# Side-chain swaps in a nanobody against an ArnR1-like domain

The target is an ArnR1-like winged helix-turn-helix domain-containing protein from a Thermoplasmatales archaeon.

Target sequence: MIEEVAEDILLALLVHNVENKGGWVGKDYLRIKVNNDIDDALSFLEKNGFIEIKDENHLRITESGISYILDRV

Starting nanobody, numbered sequentially along the chain: QVKLQESGGGLVQPGGSLRLSCASSVPNFRNYDMGWYRQAPGKQRELVAGIFYDGLIYYADSVKGRFTISRDDAKNTVFLQMNSLTTEDTAVYYCNADYVGPDAGDMYWGQGTQVTVSS

The predicted pose of the binder on its target:
Amino acid sequence: MIEEVAEDILLALLVHNVENKGGWVGKDYLRIKVNNDIDDALSFLEKNGFIEIKDENHLRITESGISYILDRV
Amino acid sequence: QVKLQESGGGLVQPGGSLRLSCASSVPNFRNYDMGWYRQAPGKQRELVAGIFYDGLIYYADSVKGRFTISRDDAKNTVFLQMNSLTTEDTAVYYCNADYVGPDAGDMYWGQGTQVTVSS
Repeated sequence: MIEEVAEDILLALLVHNVENKGGWVGKDYLRIKVNNDIDDALSFLEKNGFIEIKDENHLRITESGISYILDRV
Repeated sequence: QVKLQESGGGLVQPGGSLRLSCASSVPNFRNYDMGWYRQAPGKQRELVAGIFYDGLIYYADSVKGRFTISRDDAKNTVFLQMNSLTTEDTAVYYCNADYVGPDAGDMYWGQGTQVTVSS
């Protein structure tokens, strides 16, 4: 389900954000870590303002994304 | 100006081995996800092997068991050991460094090294 993939993405990005103090994450790393097709979930997350995308290939969780995933886990 | 320099490519017979090296001059080398990509004529570039900031290692299914990625942080170098090569492995191999640390950083590509597997 797209919602499950989106949550997996946000959790991976949240962990990275905490460990690297807001660093960017590569799209290939996310796809491998989540072990799924992530394109539709990334579109959903970007449209809702839960992630930022840079250079079409780098992603970072937003404050809204952090709030969203923390309410769901 | 050049941040990544590949070497070790060449012509090899099927079943042979090659070891690719990627020397890096990037600052904070340990904060980079390192990867080897390849591109055959008329095909899209594909990730062959990755060694990521958190210790995760990835291999494409087509090379799993035959290729080994490693890094030497003291030498700022990434290696790709390629064994049991086939003609399907013929491509230009590119080193990639993608910054994932907390500071501002960039992604870098090497110029590529040709690997040709032919009898």

All structures and binding effects described here come from computation, not from measurement.

1. The first variant swaps Met107 to Glu in the binder's CDR3 and is predicted to bind more tightly than the starting design. Both side chains rest against the target's His58, on a strand, while the binder's Val100 loses its backbone hydrogen bond to target His16. A carboxylate may suit the polar histidine ring better than methionine does, although no new bond appears. This variant becomes the incumbent, the design against which new swaps are judged.

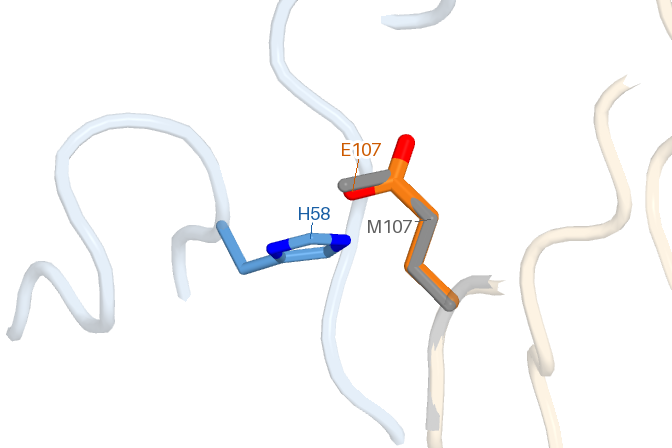
Met107 to Glu beside target His58, with the old side chain in gray, the new one in orange and the target in blue. The close-ups each come from a single predicted structure, whose polar contacts are dashed; only those that persist from model to model count as bonds in the text.

2. With Asp98 to Gly, also in CDR3, predicted affinity falls sharply. Aspartate both hydrogen-bonds to the target's His58 and lies against it, whereas glycine hardly reaches it. The binder's Tyr53 and Val100 gain contacts with target His16, but these apparently cannot make up for the missing side chain.

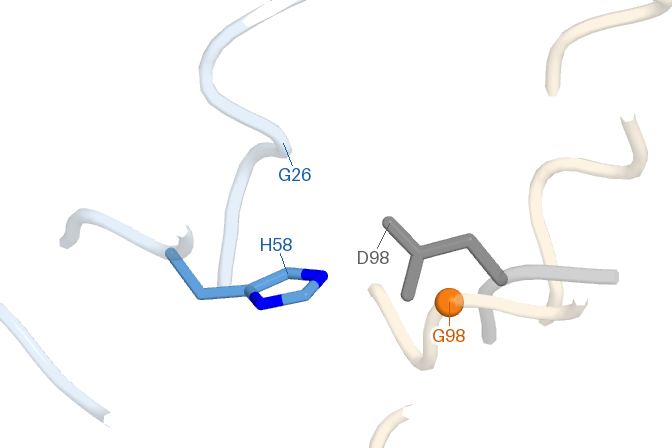
Asp98 to Gly, with target Gly26 and His58.

3. Swapping Asp98 to Gln is predicted to diminish binding. Glutamine keeps both the hydrogen bond and the packing with target His58, and the binder's Val100 gains contacts with target His16. A hydrogen bond alone therefore seems insufficient: aspartate's charge or shorter reach may matter too.

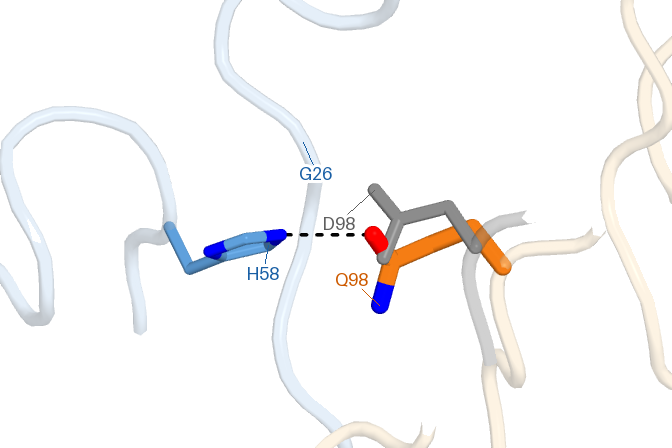
Asp98 to Gln, with target Gly26 and His58.

4. The Asp98 to Leu variant is inferior by the score. Leucine still leans on target His58 but cannot hydrogen-bond to it. Elsewhere, new hydrogen bonds reach the target's His16, Lys54 and Asn57, while the binder's Tyr53 stops touching target Asn20. Taken together, these swaps suggest that filling position 98 helps and that a short acidic group helps more, so Asp98 stays.

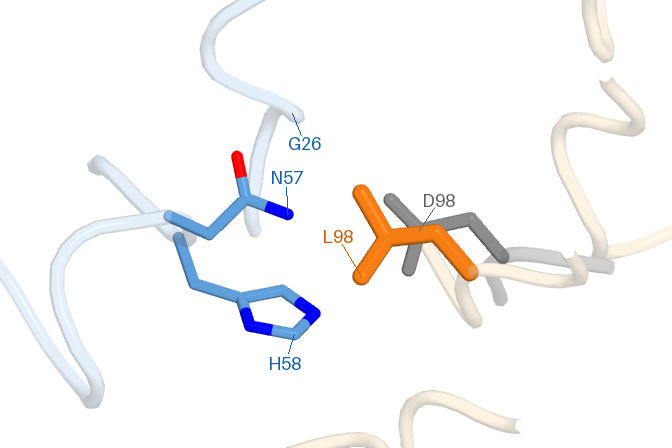
Asp98 to Leu, with target Gly26, Asn57 and His58.

5. In CDR2, Leu56 to Phe gives a variant predicted to bind more weakly. Leucine sits against the target's Tyr29, on a helix; phenylalanine instead meets Ile32 and Lys33 farther along it. Giving up Tyr29 seems to cost more than is gained from these contacts and from new ones between the binder's Tyr53 and Val100 and target His16.

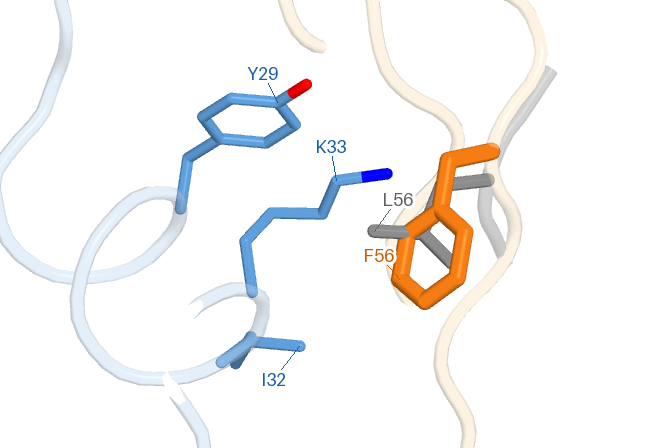
Leu56 to Phe, with target Tyr29, Ile32 and Lys33.

6. Predicted affinity falls with Leu56 to Tyr. This ring also leaves the target's Tyr29, and it touches only Ile32. A compact, branched side chain probably fits beside Tyr29 more easily than a rigid aromatic one.

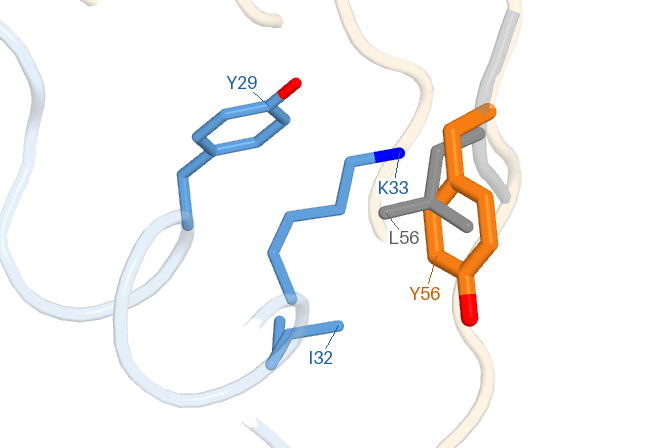
Leu56 to Tyr, with target Tyr29, Ile32 and Lys33.

7. Changing the binder's Tyr58 to Gln, in CDR2, is predicted to diminish binding greatly. Tyrosine lays its ring against the target's Ile32, but with glutamine the nanobody cannot be placed on the target with confidence. There are thus no reliable new contacts to compare, though a flexible polar amide is likely a poor cover for isoleucine.

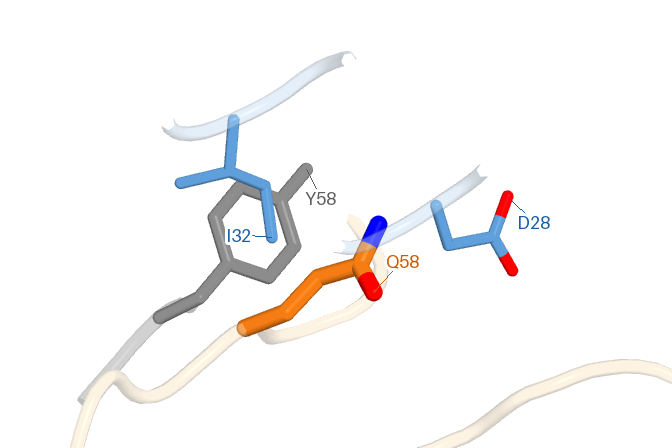
Tyr58 to Gln, with target Asp28 and Ile32.

8. The variant with Tyr53 to Ser in CDR2 is predicted to bind worse. In the incumbent, this tyrosine nestles against the target's helical residues His16, Asn20 and Tyr29 and hydrogen-bonds to Glu19. Serine makes no consistent contact. It retains a hydroxyl, but presumably holds it too near the backbone to be useful.

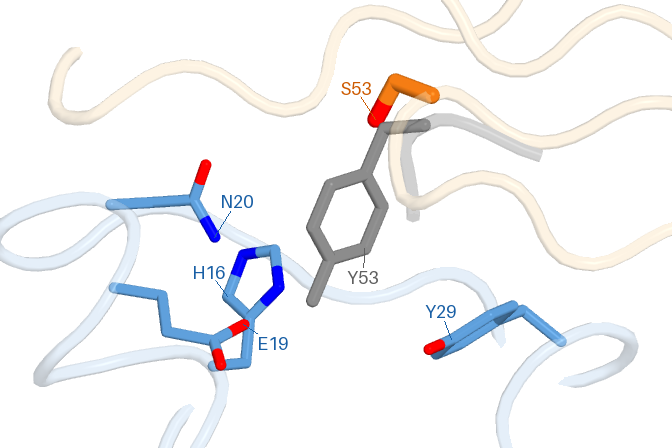
Tyr53 to Ser, with target His16, Glu19, Asn20 and Tyr29.

9. Phe52 to Val, one position earlier in CDR2, is far inferior by the score. Phenylalanine spans the target's Tyr29 and Ile32, while the valine variant yields no trustworthy binding arrangement. Valine is also hydrophobic, so the likely shortfall is in size and shape.

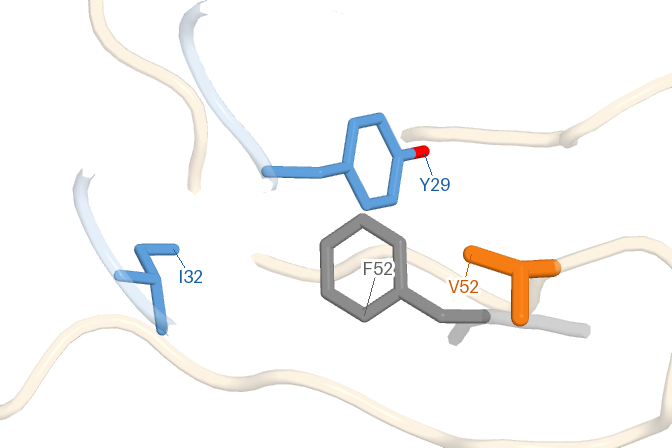
Phe52 to Val, with target Tyr29 and Ile32.

10. Swapping Leu56 to Arg makes predicted affinity fall steeply. Leucine's contact with target Tyr29 gives way to a complex too uncertain to interpret. A long, positively charged side chain may be ill suited to this largely nonpolar patch, especially with the target's Lys33 nearby. Leu56 is retained.

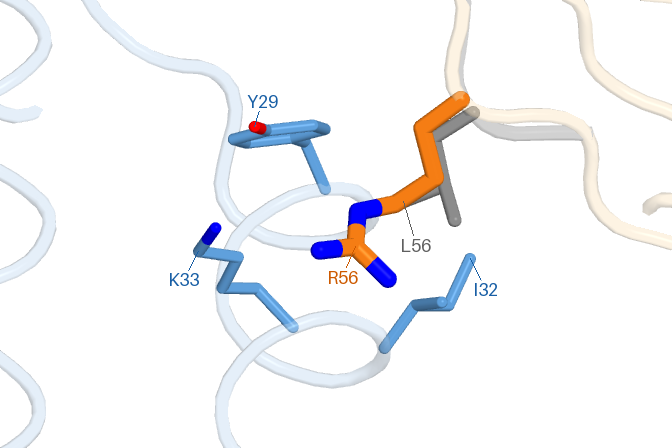
Leu56 to Arg, with target Tyr29, Ile32 and Lys33.

11. Tyr53 to Phe removes only a hydroxyl, and the variant is predicted to bind more weakly. The ring still meets the target's His16 and Tyr29, but the hydrogen bond to Glu19 and the contact with Asn20 disappear. The binder's Pro102 also parts from target Lys21. Since serine does not serve either, the position appears to need ring and hydroxyl together.

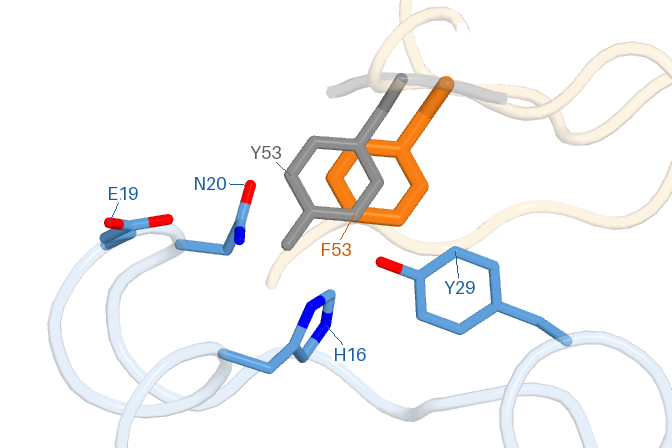
Tyr53 to Phe, with target His16, Glu19, Asn20 and Tyr29.

12. Met34 to Leu, in CDR1, is predicted to boost binding. Neither residue touches the target consistently, so the contacts do not explain the gain. Leucine might settle the nanobody's own packing beneath its loops, but that is conjecture. The variant, carrying Leu34 and Glu107, becomes the incumbent.

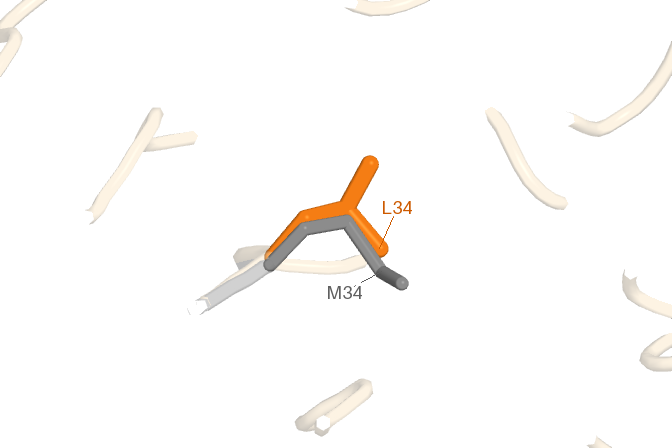
Met34 to Leu, with no target residue close enough to be drawn.

13. Tyr53 to Phe, now made alongside Leu34, is predicted to bind much worse than the incumbent. Phenylalanine again keeps the target's His16 and Tyr29 but loses Asn20 and Glu19, where tyrosine now packs as well as hydrogen-bonds. The binder's Val100 also separates from target Asn20, and its Glu107 from target His58. These wider losses may account for the larger penalty, and the result strengthens the case for the hydroxyl.

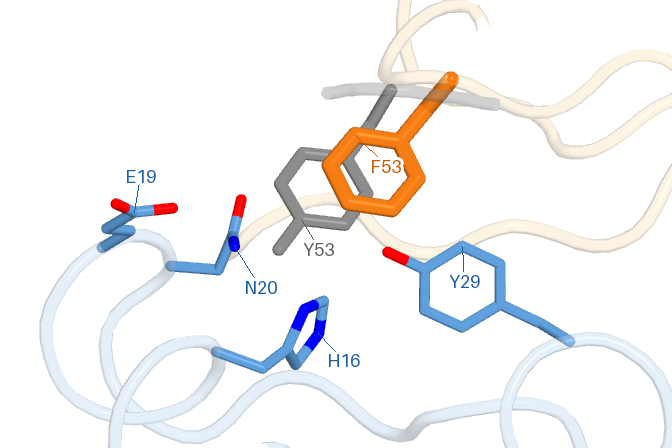
Tyr53 to Phe in the Leu34 background, with target His16, Glu19, Asn20 and Tyr29.

14. With Pro102 to Tyr in CDR3, the variant is inferior by the score. Either residue touches Lys21 in a target loop, so the larger ring gains no new partner, and the binder's Val100 loses contact with target Asn20. Proline's restricted backbone may help hold CDR3 in a shape that allows both contacts.

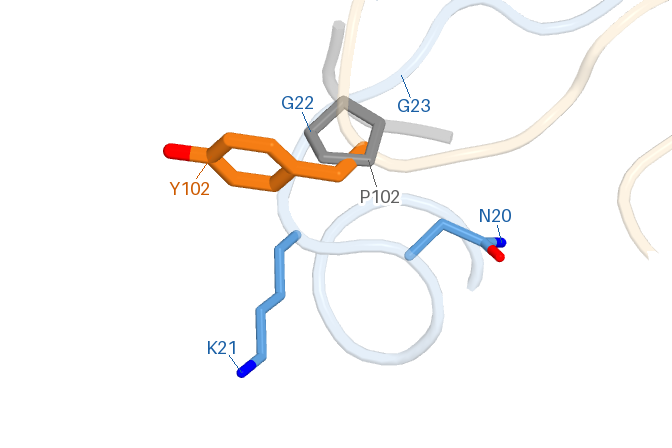
Pro102 to Tyr, with target Asn20, Lys21, Gly22 and Gly23.

15. Predicted affinity falls when Phe52 is swapped to Met. Methionine keeps the target's Tyr29 and Ile32 and adds Lys33; the binder's Asp33 and Gly35 also reach Tyr29, and its Leu47 reaches Ile32. However, the binder's Tyr53 loses its packing against target His16 and Tyr29, and its Asp54 loses a hydrogen bond to Tyr29. The rigid phenyl ring may therefore position its CDR2 neighbors in a way that neither methionine nor valine can.

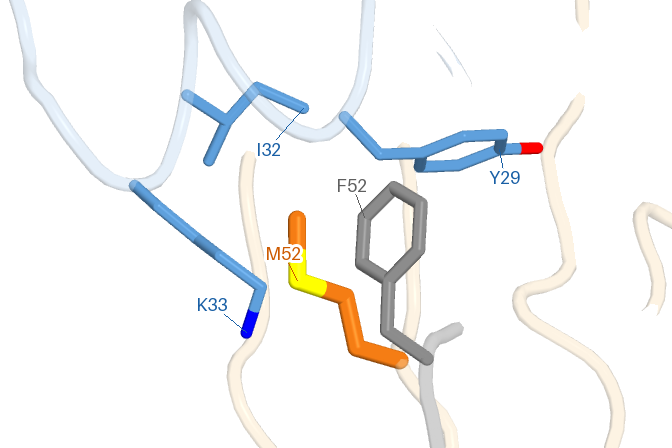
Phe52 to Met, with target Tyr29, Ile32 and Lys33.

16. Gly105 to Glu, in CDR3, is predicted to bind better. Glycine only grazes the target's Lys54, and glutamate has no consistent partner, so a salt bridge cannot be credited. Elsewhere, the binder's Leu47 meets target Asp28 and its Leu56 meets target Ile32, while Glu107 leaves target His58. A small shift in how the nanobody sits could be responsible, but the contacts do not settle it. This variant becomes the incumbent.

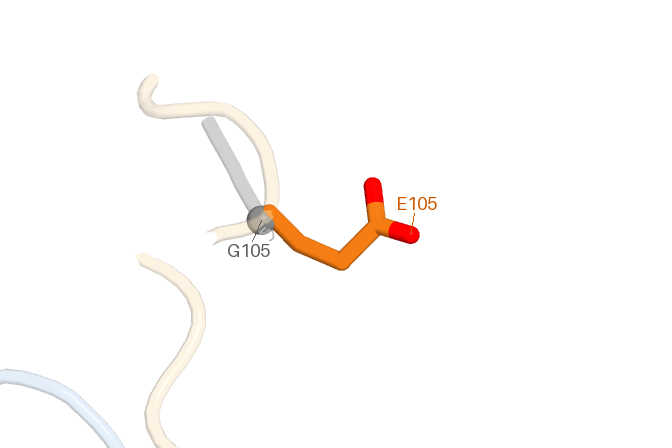
Gly105 to Glu, with no target residue close enough to be drawn.

The best design overall carries Met34 to Leu, Gly105 to Glu and Met107 to Glu. It is predicted to bind far more tightly than the starting nanobody, and its interface is modelled with confidence.

Final sequence: QVKLQESGGGLVQPGGSLRLSCASSVPNFRNYDLGWYRQAPGKQRELVAGIFYDGLIYYADSVKGRFTISRDDAKNTVFLQMNSLTTEDTAVYYCNADYVGPDAEDEYWGQGTQVTVSS

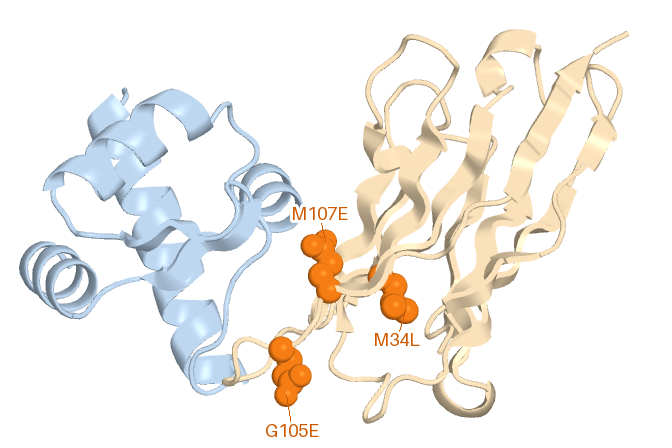
The final complex, with the target in pale blue, the binder in pale orange and the side chains that differ from the start as orange spheres.

The predictions favor a binder whose CDR2 covers the target's helical Tyr29 and Ile32 with well-fitted nonpolar surfaces: an aromatic Phe52, a branched Leu56 and the ring of Tyr58. Position 53 does best with tyrosine, whose ring lies against target His16, Asn20 and Tyr29 while its hydroxyl bonds to Glu19. In CDR3, the favored residues are a short, acidic Asp98 at target His58 and Pro102 beside target Lys21.

Other contacts complete the modelled interface, though no swap tests them. The binder's Asp54 hydrogen-bonds to target Tyr29 and forms a salt bridge with Lys33, its framework residues Tyr37 and Leu47 meet target Asp28, and its Val100 rests on target Asn20.

The predictions disfavor replacing the rings at binder positions 52 and 58 with smaller or more flexible groups, removing the ring or hydroxyl at 53, placing an aromatic residue or arginine at 56, and giving up Asp98 or Pro102. They favor keeping those contacts intact and adding Leu34, Glu105 and Glu107, whose benefit may be indirect, since none touches the target consistently in the final model.